Nanobody design against a DUF6683 family protein

The target is a DUF6683 family protein from Halomonas desiderata, possibly a single domain of it.

Target sequence: MASQFDELLRYNQMDPTDLADALTAYTVVMWLVANDRLDGQSDPARLKAVSEQIGPQFRAAPELRSLSPEQRAAEYERVAAMSLYGIAAYTAFEQKGDRSAKAELQAAAQESMQRVGWDLAALDITHRGFKPRR

The site is mostly helical, with contributions from loops. The binder is a 122-residue nanobody.

Starting sequence: QVQLQESGGGSVQPGGSLTLSCAASGYTNNIIVMGWFRQAPGKENEGVAAIIVDFGPTTYADSVKGRFTISRDNAKDTVYLRMNSLKPEDTAIYYCASENLGLRFGELIRYWGQGTQVTVSS

Predicted complex (target, then binder):
């Protein structure tokens, strides 16, 4: 599980030893799920732009800077599991036409990000990172 | 590469039961979903059932809910589709499929089995 996530990060030029990059990847996955954009057409340059935009905010967050090495490792595993689950669940529910399960997943993705101030429905991913939609 | 081997297809009377199995081999560590699709003559391919690997949740097409059950034996990389209360409408070639995590965000690589025929007729 975590090794699959590590490979995903490395391919996208993110650091699997960096919790901020893991949180960035999680944020991107939640955006893709919430907006029906999990379609395999991700642009690495746009993902890099998002990482440059929001990674520093994660690295500066007092809640994350105060974590012990053990706490960082546990948080990384949790973020990896949530990211992989989002991808797998979205895919399975979409393929089987399970609209209610998909809607619940999308609502959960939206809620998780709103708690930290991100309104996924109001954002697009651009070559300069997340920007307001419209 | 992943290879998928199906078994358990055949002919059965309406109301009968069959269990299909699908054994995965090769690079199975990247499988994140396993499931079943079916194709009846003259119809498009239809997703039937899926299991989210390692997490456990299952999902079903509305047409089979309550009658079909998907399960997985983690030790053997094998999924099963138990089909009860079979109807003539269930007649199809059933295909096992795996969704493997690719390297790009949101990329999945799908592998297919060869298919196994299920026929429900009096």

Numbering is sequential along each chain and follows no antibody scheme. All structures and binding effects here are computed estimates, untested by experiment. Each candidate is compared with the parent sequence, the best design so far.

Candidate 1. A50W replaces a CDR2 alanine that touches target Lys96. The change is predicted to reduce affinity sharply. No reliable complex emerges, possibly because tryptophan is too bulky for the space alanine occupies. The parent sequence stays.

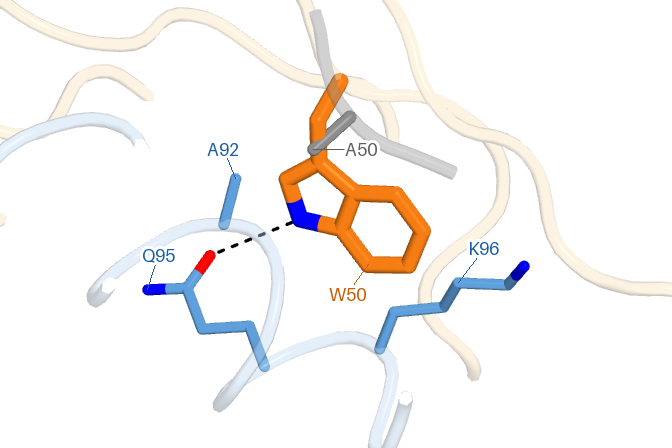
A50W, with the old side chain gray, the new one orange, and target Ala92, Gln95 and Lys96 blue. Only one of the repeated predictions is pictured each time, with dashes for its possible hydrogen bonds; some don't hold up in repeat predictions, and the text doesn't count them.

Candidate 2. R104G removes a CDR3 side chain that rests against target Tyr11. With it in place, predicted binding falls steeply, and it is dropped. The binder's placement becomes uncertain; glycine may both forfeit the contact and loosen the loop.

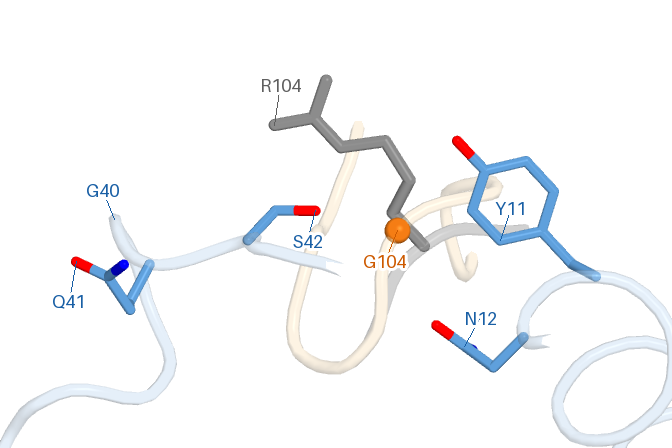
R104G near target Tyr11, Asn12 and Gln41.

Candidate 3. F55G removes the CDR2 ring that contacts target Met1, Ala81 and Tyr85. The variant is modelled as a severely compromised binder and is discarded. Its contacts are unresolved, but glycine probably leaves this nonpolar patch uncovered.

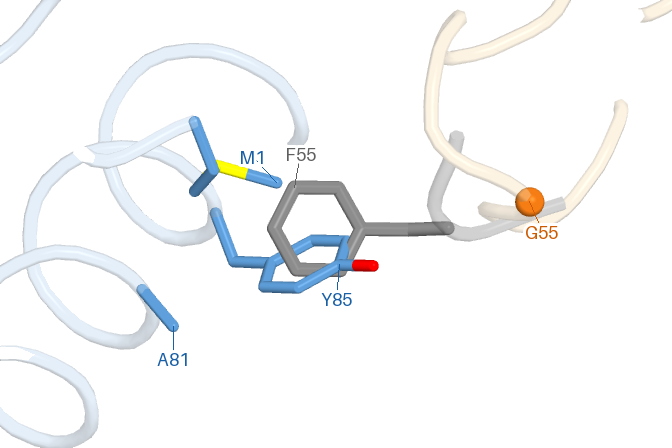
F55G beside target Met1, Ala81 and Tyr85.

Candidate 4. F55L exchanges the same ring for leucine. The binder is expected to bind far less tightly, so Phe55 remains. No dependable pose forms, suggesting that hydrophobicity alone cannot substitute for the ring's reach and flat face.

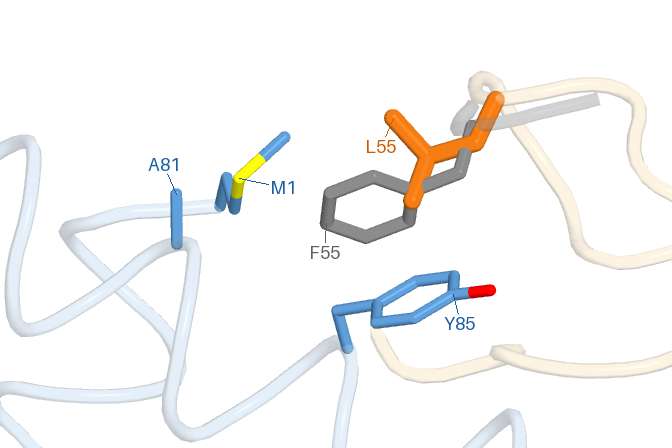
F55L laid onto the parent's pose, with target Met1, Ala81 and Tyr85.

Candidate 5. T59K+R104Q alters the arginine at target Tyr11 and a CDR2 threonine that touches target Ala92, Phe93 and Lys96 and hydrogen-bonds to Asp98. The pair is computed to be strongly affinity-reducing and is dropped. The complex is poorly defined. Lysine may fit badly beside target Lys96, but the two effects cannot be separated.

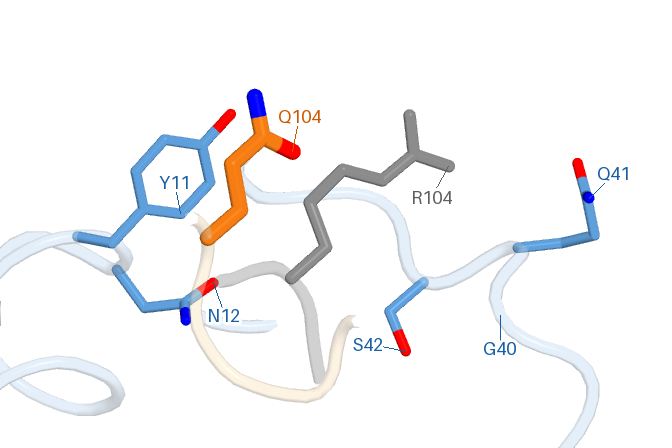
R104Q laid onto the parent's pose, near target Tyr11, Asn12 and Gln41.

Candidate 6. L101F enlarges a CDR3 leucine lying against target Gln4 and Ile87. Predicted binding falls sharply, and leucine stays. The model settles on no clear arrangement; a rigid ring may not fit where the branched chain does.

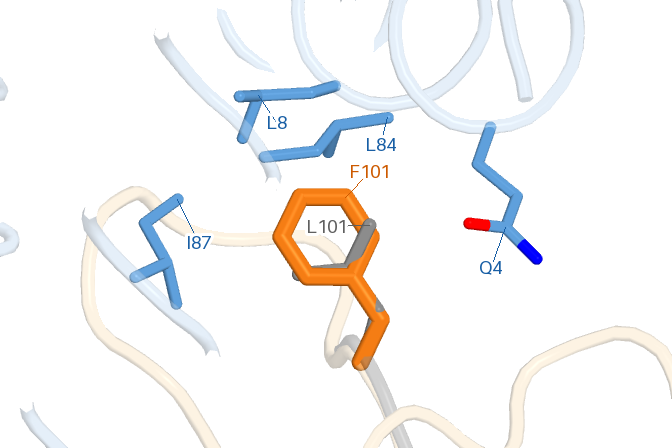
L101F among target Gln4, Leu8, Leu84 and Ile87.

Candidate 7. F55V puts valine in place of the ring at target Met1, Ala81 and Tyr85. The variant behaves in the model as a much poorer binder and is set aside. Its pose is unreliable. As with glycine and leucine, lost aromatic surface is a plausible cause.

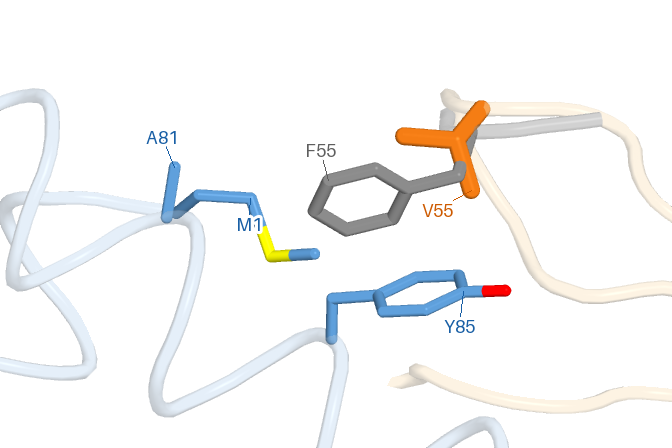
F55V beside target Met1, Ala81 and Tyr85.

Candidate 8. L101Y+R104L replaces the leucine at target Gln4 and Ile87 and the arginine at target Tyr11. The binder is expected to bind less tightly, and neither replacement is kept. With placement uncertain, contacts cannot explain why the loss is milder than for L101F.

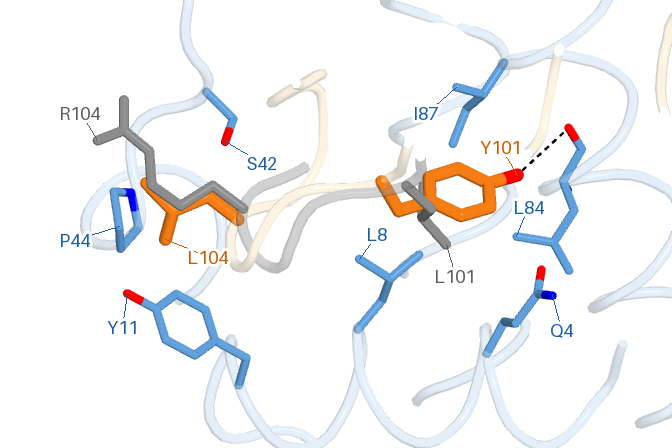
L101Y+R104L with target Gln4, Tyr11, Pro44 and Ile87.

Candidate 9. L101F+G106S changes that leucine again, plus a CDR3 glycine whose backbone hydrogen-bonds to that of target Gly40. The pair is predicted to reduce affinity greatly and is discarded. No trustworthy complex results. L101F alone already fares badly, so serine offers no rescue and its own effect is unknown.

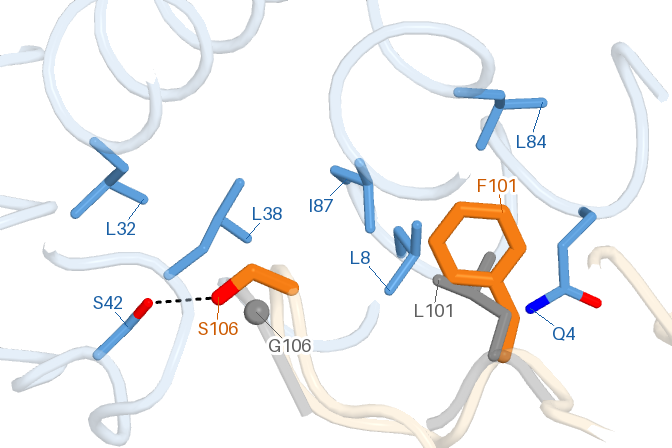
L101F+G106S with target Gln4, Leu38, Ser42 and Ile87.

Candidate 10. N30Q lengthens a CDR1 asparagine that only grazes target Gln4. Computed binding falls steeply, and the parent sequence stands. The pose becomes uncertain, and so faint an original contact does not explain a loss this large.

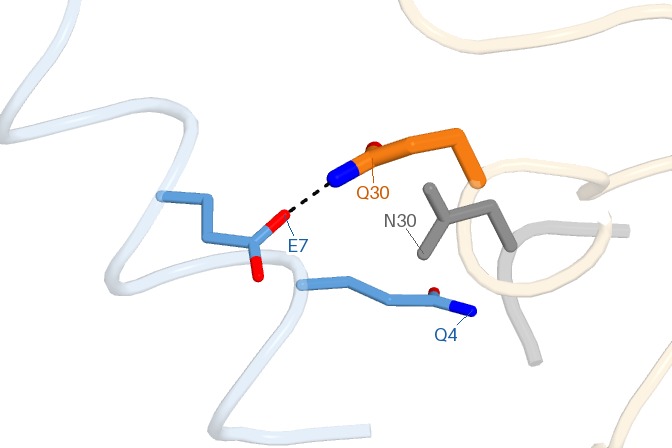
N30Q near target Gln4 and Glu7.

Candidate 11. R104V puts a short, branched residue in place of the arginine at target Tyr11. The variant is modelled as a compromised binder and is dropped. Its contacts cannot be assigned, though valine may be too short to lie along the tyrosine ring.

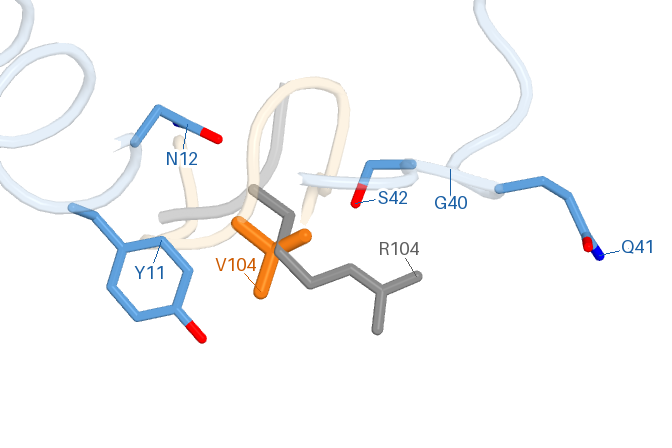
R104V near target Tyr11, Asn12 and Gln41.

Candidate 12. I52V+L101R trims a CDR2 isoleucine nestled among target Tyr85, Ala88, Ala89, Ala92 and Phe93, and replaces the leucine at target Gln4 and Ile87. The binder is expected to bind far less tightly, so both are rejected. No clear pose emerges. Looser packing, a charge against nonpolar surface, or both could be responsible.

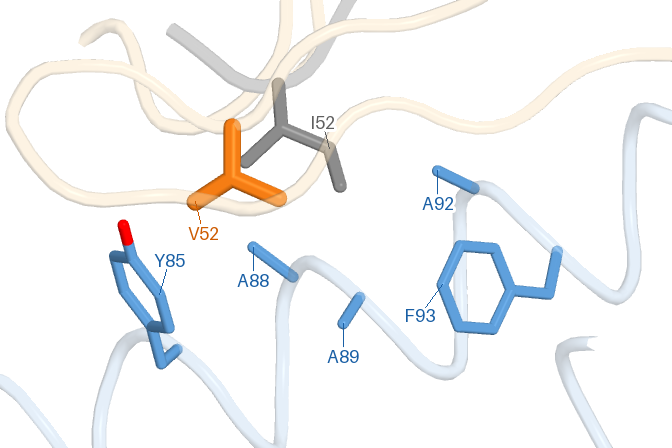
I52V among target Tyr85, Ala88, Ala89, Ala92 and Phe93.

Candidate 13. G106N+R110P replaces the glycine hydrogen-bonded to target Gly40 and a CDR3 arginine that brushes target Gln95. The pair is predicted to be strongly affinity-reducing and is not kept. The complex is unresolved. Both replacements restrict the backbone, so either might distort the loop.

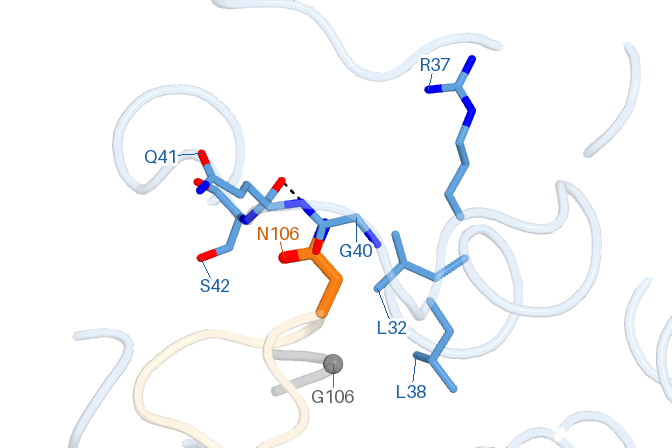
G106N near target Leu38, Gly40, Gln41 and Ser42.

Candidate 14. F105I replaces a CDR3 phenylalanine that contacts target Leu8, Asn12, Ala25, Val28, Val29 and Leu47, with a backbone hydrogen bond to Ser42. Predicted binding rises, and this becomes the parent sequence. Ile105 keeps target Leu8, Asn12, Ala25 and Leu47, and binder Arg104 gains target Pro44, while the backbone bonds to target Ser42 and Gly40 drop out. Isoleucine may sit more comfortably in this largely hydrophobic pocket despite touching less of it.

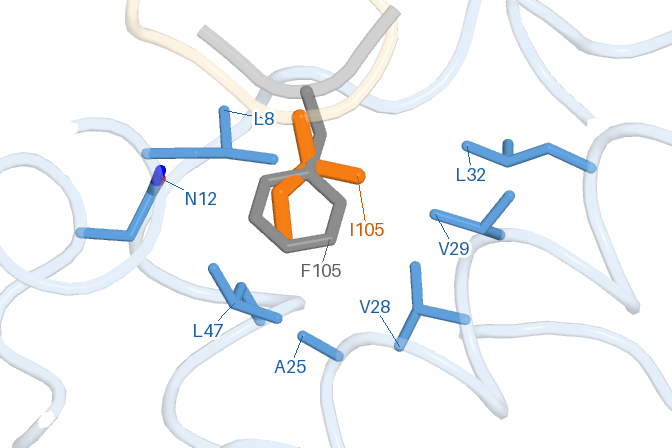
F105I among target Leu8, Asn12, Ala25, Val28, Val29 and Leu47.

Candidate 15. N30K replaces the asparagine that now lightly touches target Gln4 and Glu7. The variant is modelled as an improved binder and is carried forward. Lys30 lies against target Gln4, which loses its hydrogen bond to the backbone of binder Asn29. Since glutamine fares badly in the earlier parent, positive charge near target Glu7 may matter more than length, although no salt bridge appears.

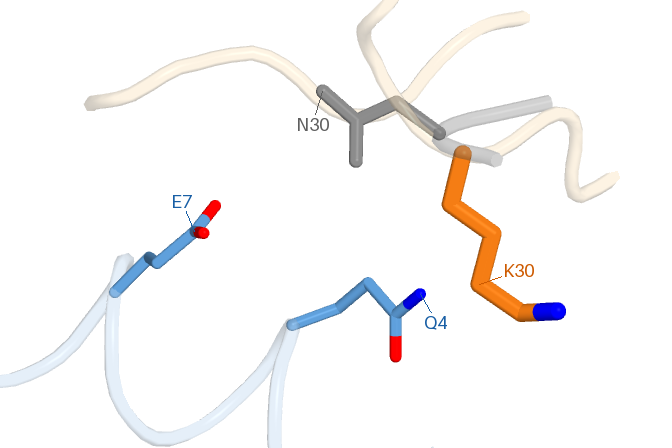
N30K near target Gln4 and Glu7.

Candidate 16. I105P+L108F changes the pocket isoleucine and a CDR3 leucine that touches target Ile87 and Thr91. The binder is expected to bind much less tightly, and the parent sequence stays. Its placement is unreliable; proline may bend the loop, or phenylalanine may crowd the target helix.

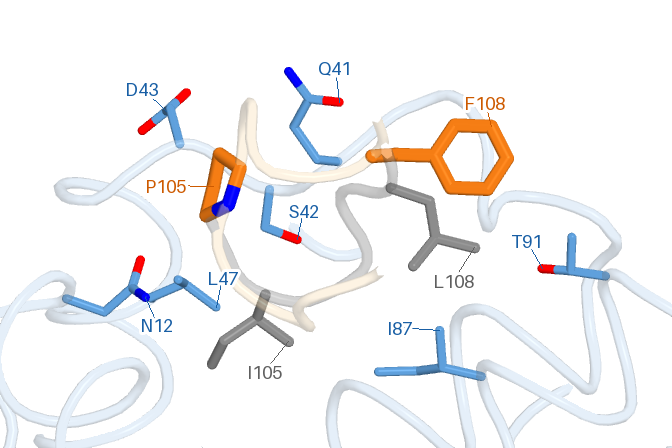
I105P+L108F laid onto the parent's pose, with target Asn12, Leu47, Ile87 and Thr91.

Candidate 17. A50I+I105V enlarges the alanine at target Lys96 and shortens the pocket isoleucine. The pair is computed to reduce affinity sharply and is discarded. No dependable complex forms. Crowding at binder position 50 would agree with A50W, but an underfilled pocket is also possible.

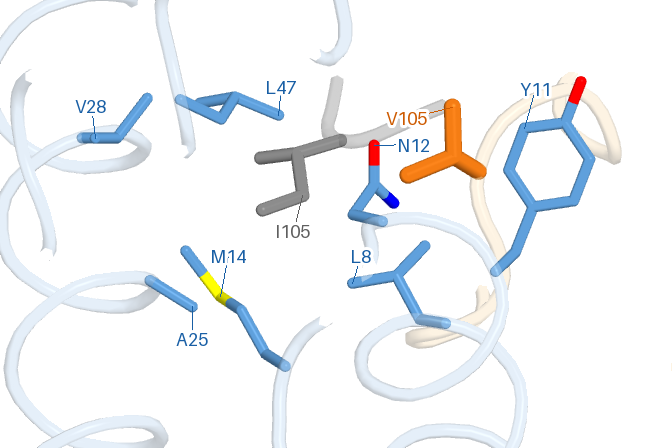
I105V laid onto the parent's pose, with target Leu8, Asn12, Ala25 and Leu47.

Candidate 18. R104E+L108V reverses the charge of the arginine, now against target Gln41, and shortens the leucine at target Ile87 and Thr91. With both in place, predicted binding rises, and both are kept. Glu104 rests on target Tyr11, Val108 only skims target Ile87 and Thr91, and binder Leu101 regains target Ile87. Glutamate may be long enough to lie along the tyrosine, and valine may let the loop settle, but neither can be credited alone.

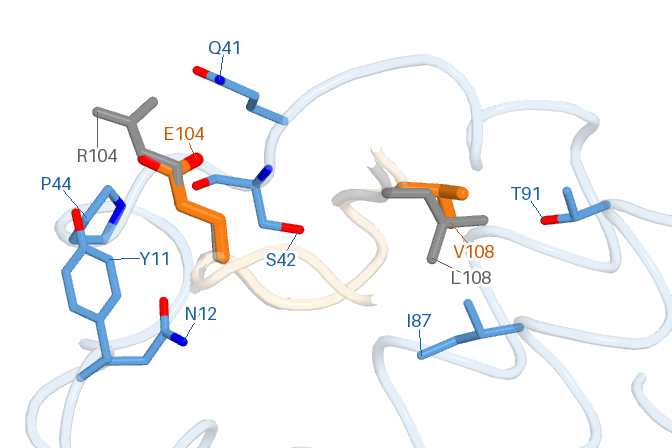
R104E+L108V with target Tyr11, Gln41, Ile87 and Thr91.

The best design overall is candidate 18, carrying N30K+R104E+F105I+L108V. It is predicted to bind far better than the start. Its interface is confidently modelled and again includes the backbone bond from binder position 105 to target Ser42.

Final sequence: QVQLQESGGGSVQPGGSLTLSCAASGYTNKIIVMGWFRQAPGKENEGVAAIIVDFGPTTYADSVKGRFTISRDNAKDTVYLRMNSLKPEDTAIYYCASENLGLEIGEVIRYWGQGTQVTVSS

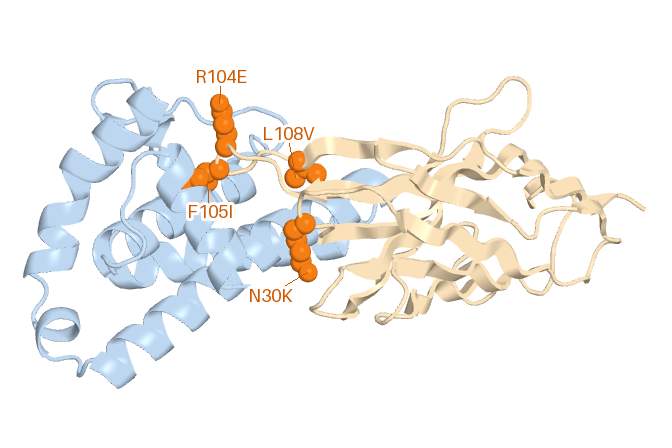
The final complex, with the target pale blue, the binder pale orange, and side chains that differ from the start as orange spheres.

The predictions favor a binder whose CDR2 fits closely against the target's helical surface from Ala81 to Lys96. That means an aromatic Phe55, a branched hydrophobic Ile52, a small Ala50, and Thr59 hydrogen-bonding to target Asp98, though Ile52 and Thr59 are varied only in pairs. Binder Ile32, Val33, Phe37, Glu99 and Leu103 also carry the interface but are never varied.

In CDR3, the predictions favor isoleucine at 105 for the pocket lined by target Leu8, Ala25 and Leu47, leucine at 101, and a long, polar glutamate at 104 together with valine at 108. In CDR1 they favor lysine at 30. They disfavor shrinking Phe55, bulk at 50, aromatic rings at 101, glycine or valine at 104, and glutamine at 30. Prolines at 105 or 110 and replacements of Gly106 also look risky, on evidence from paired changes only.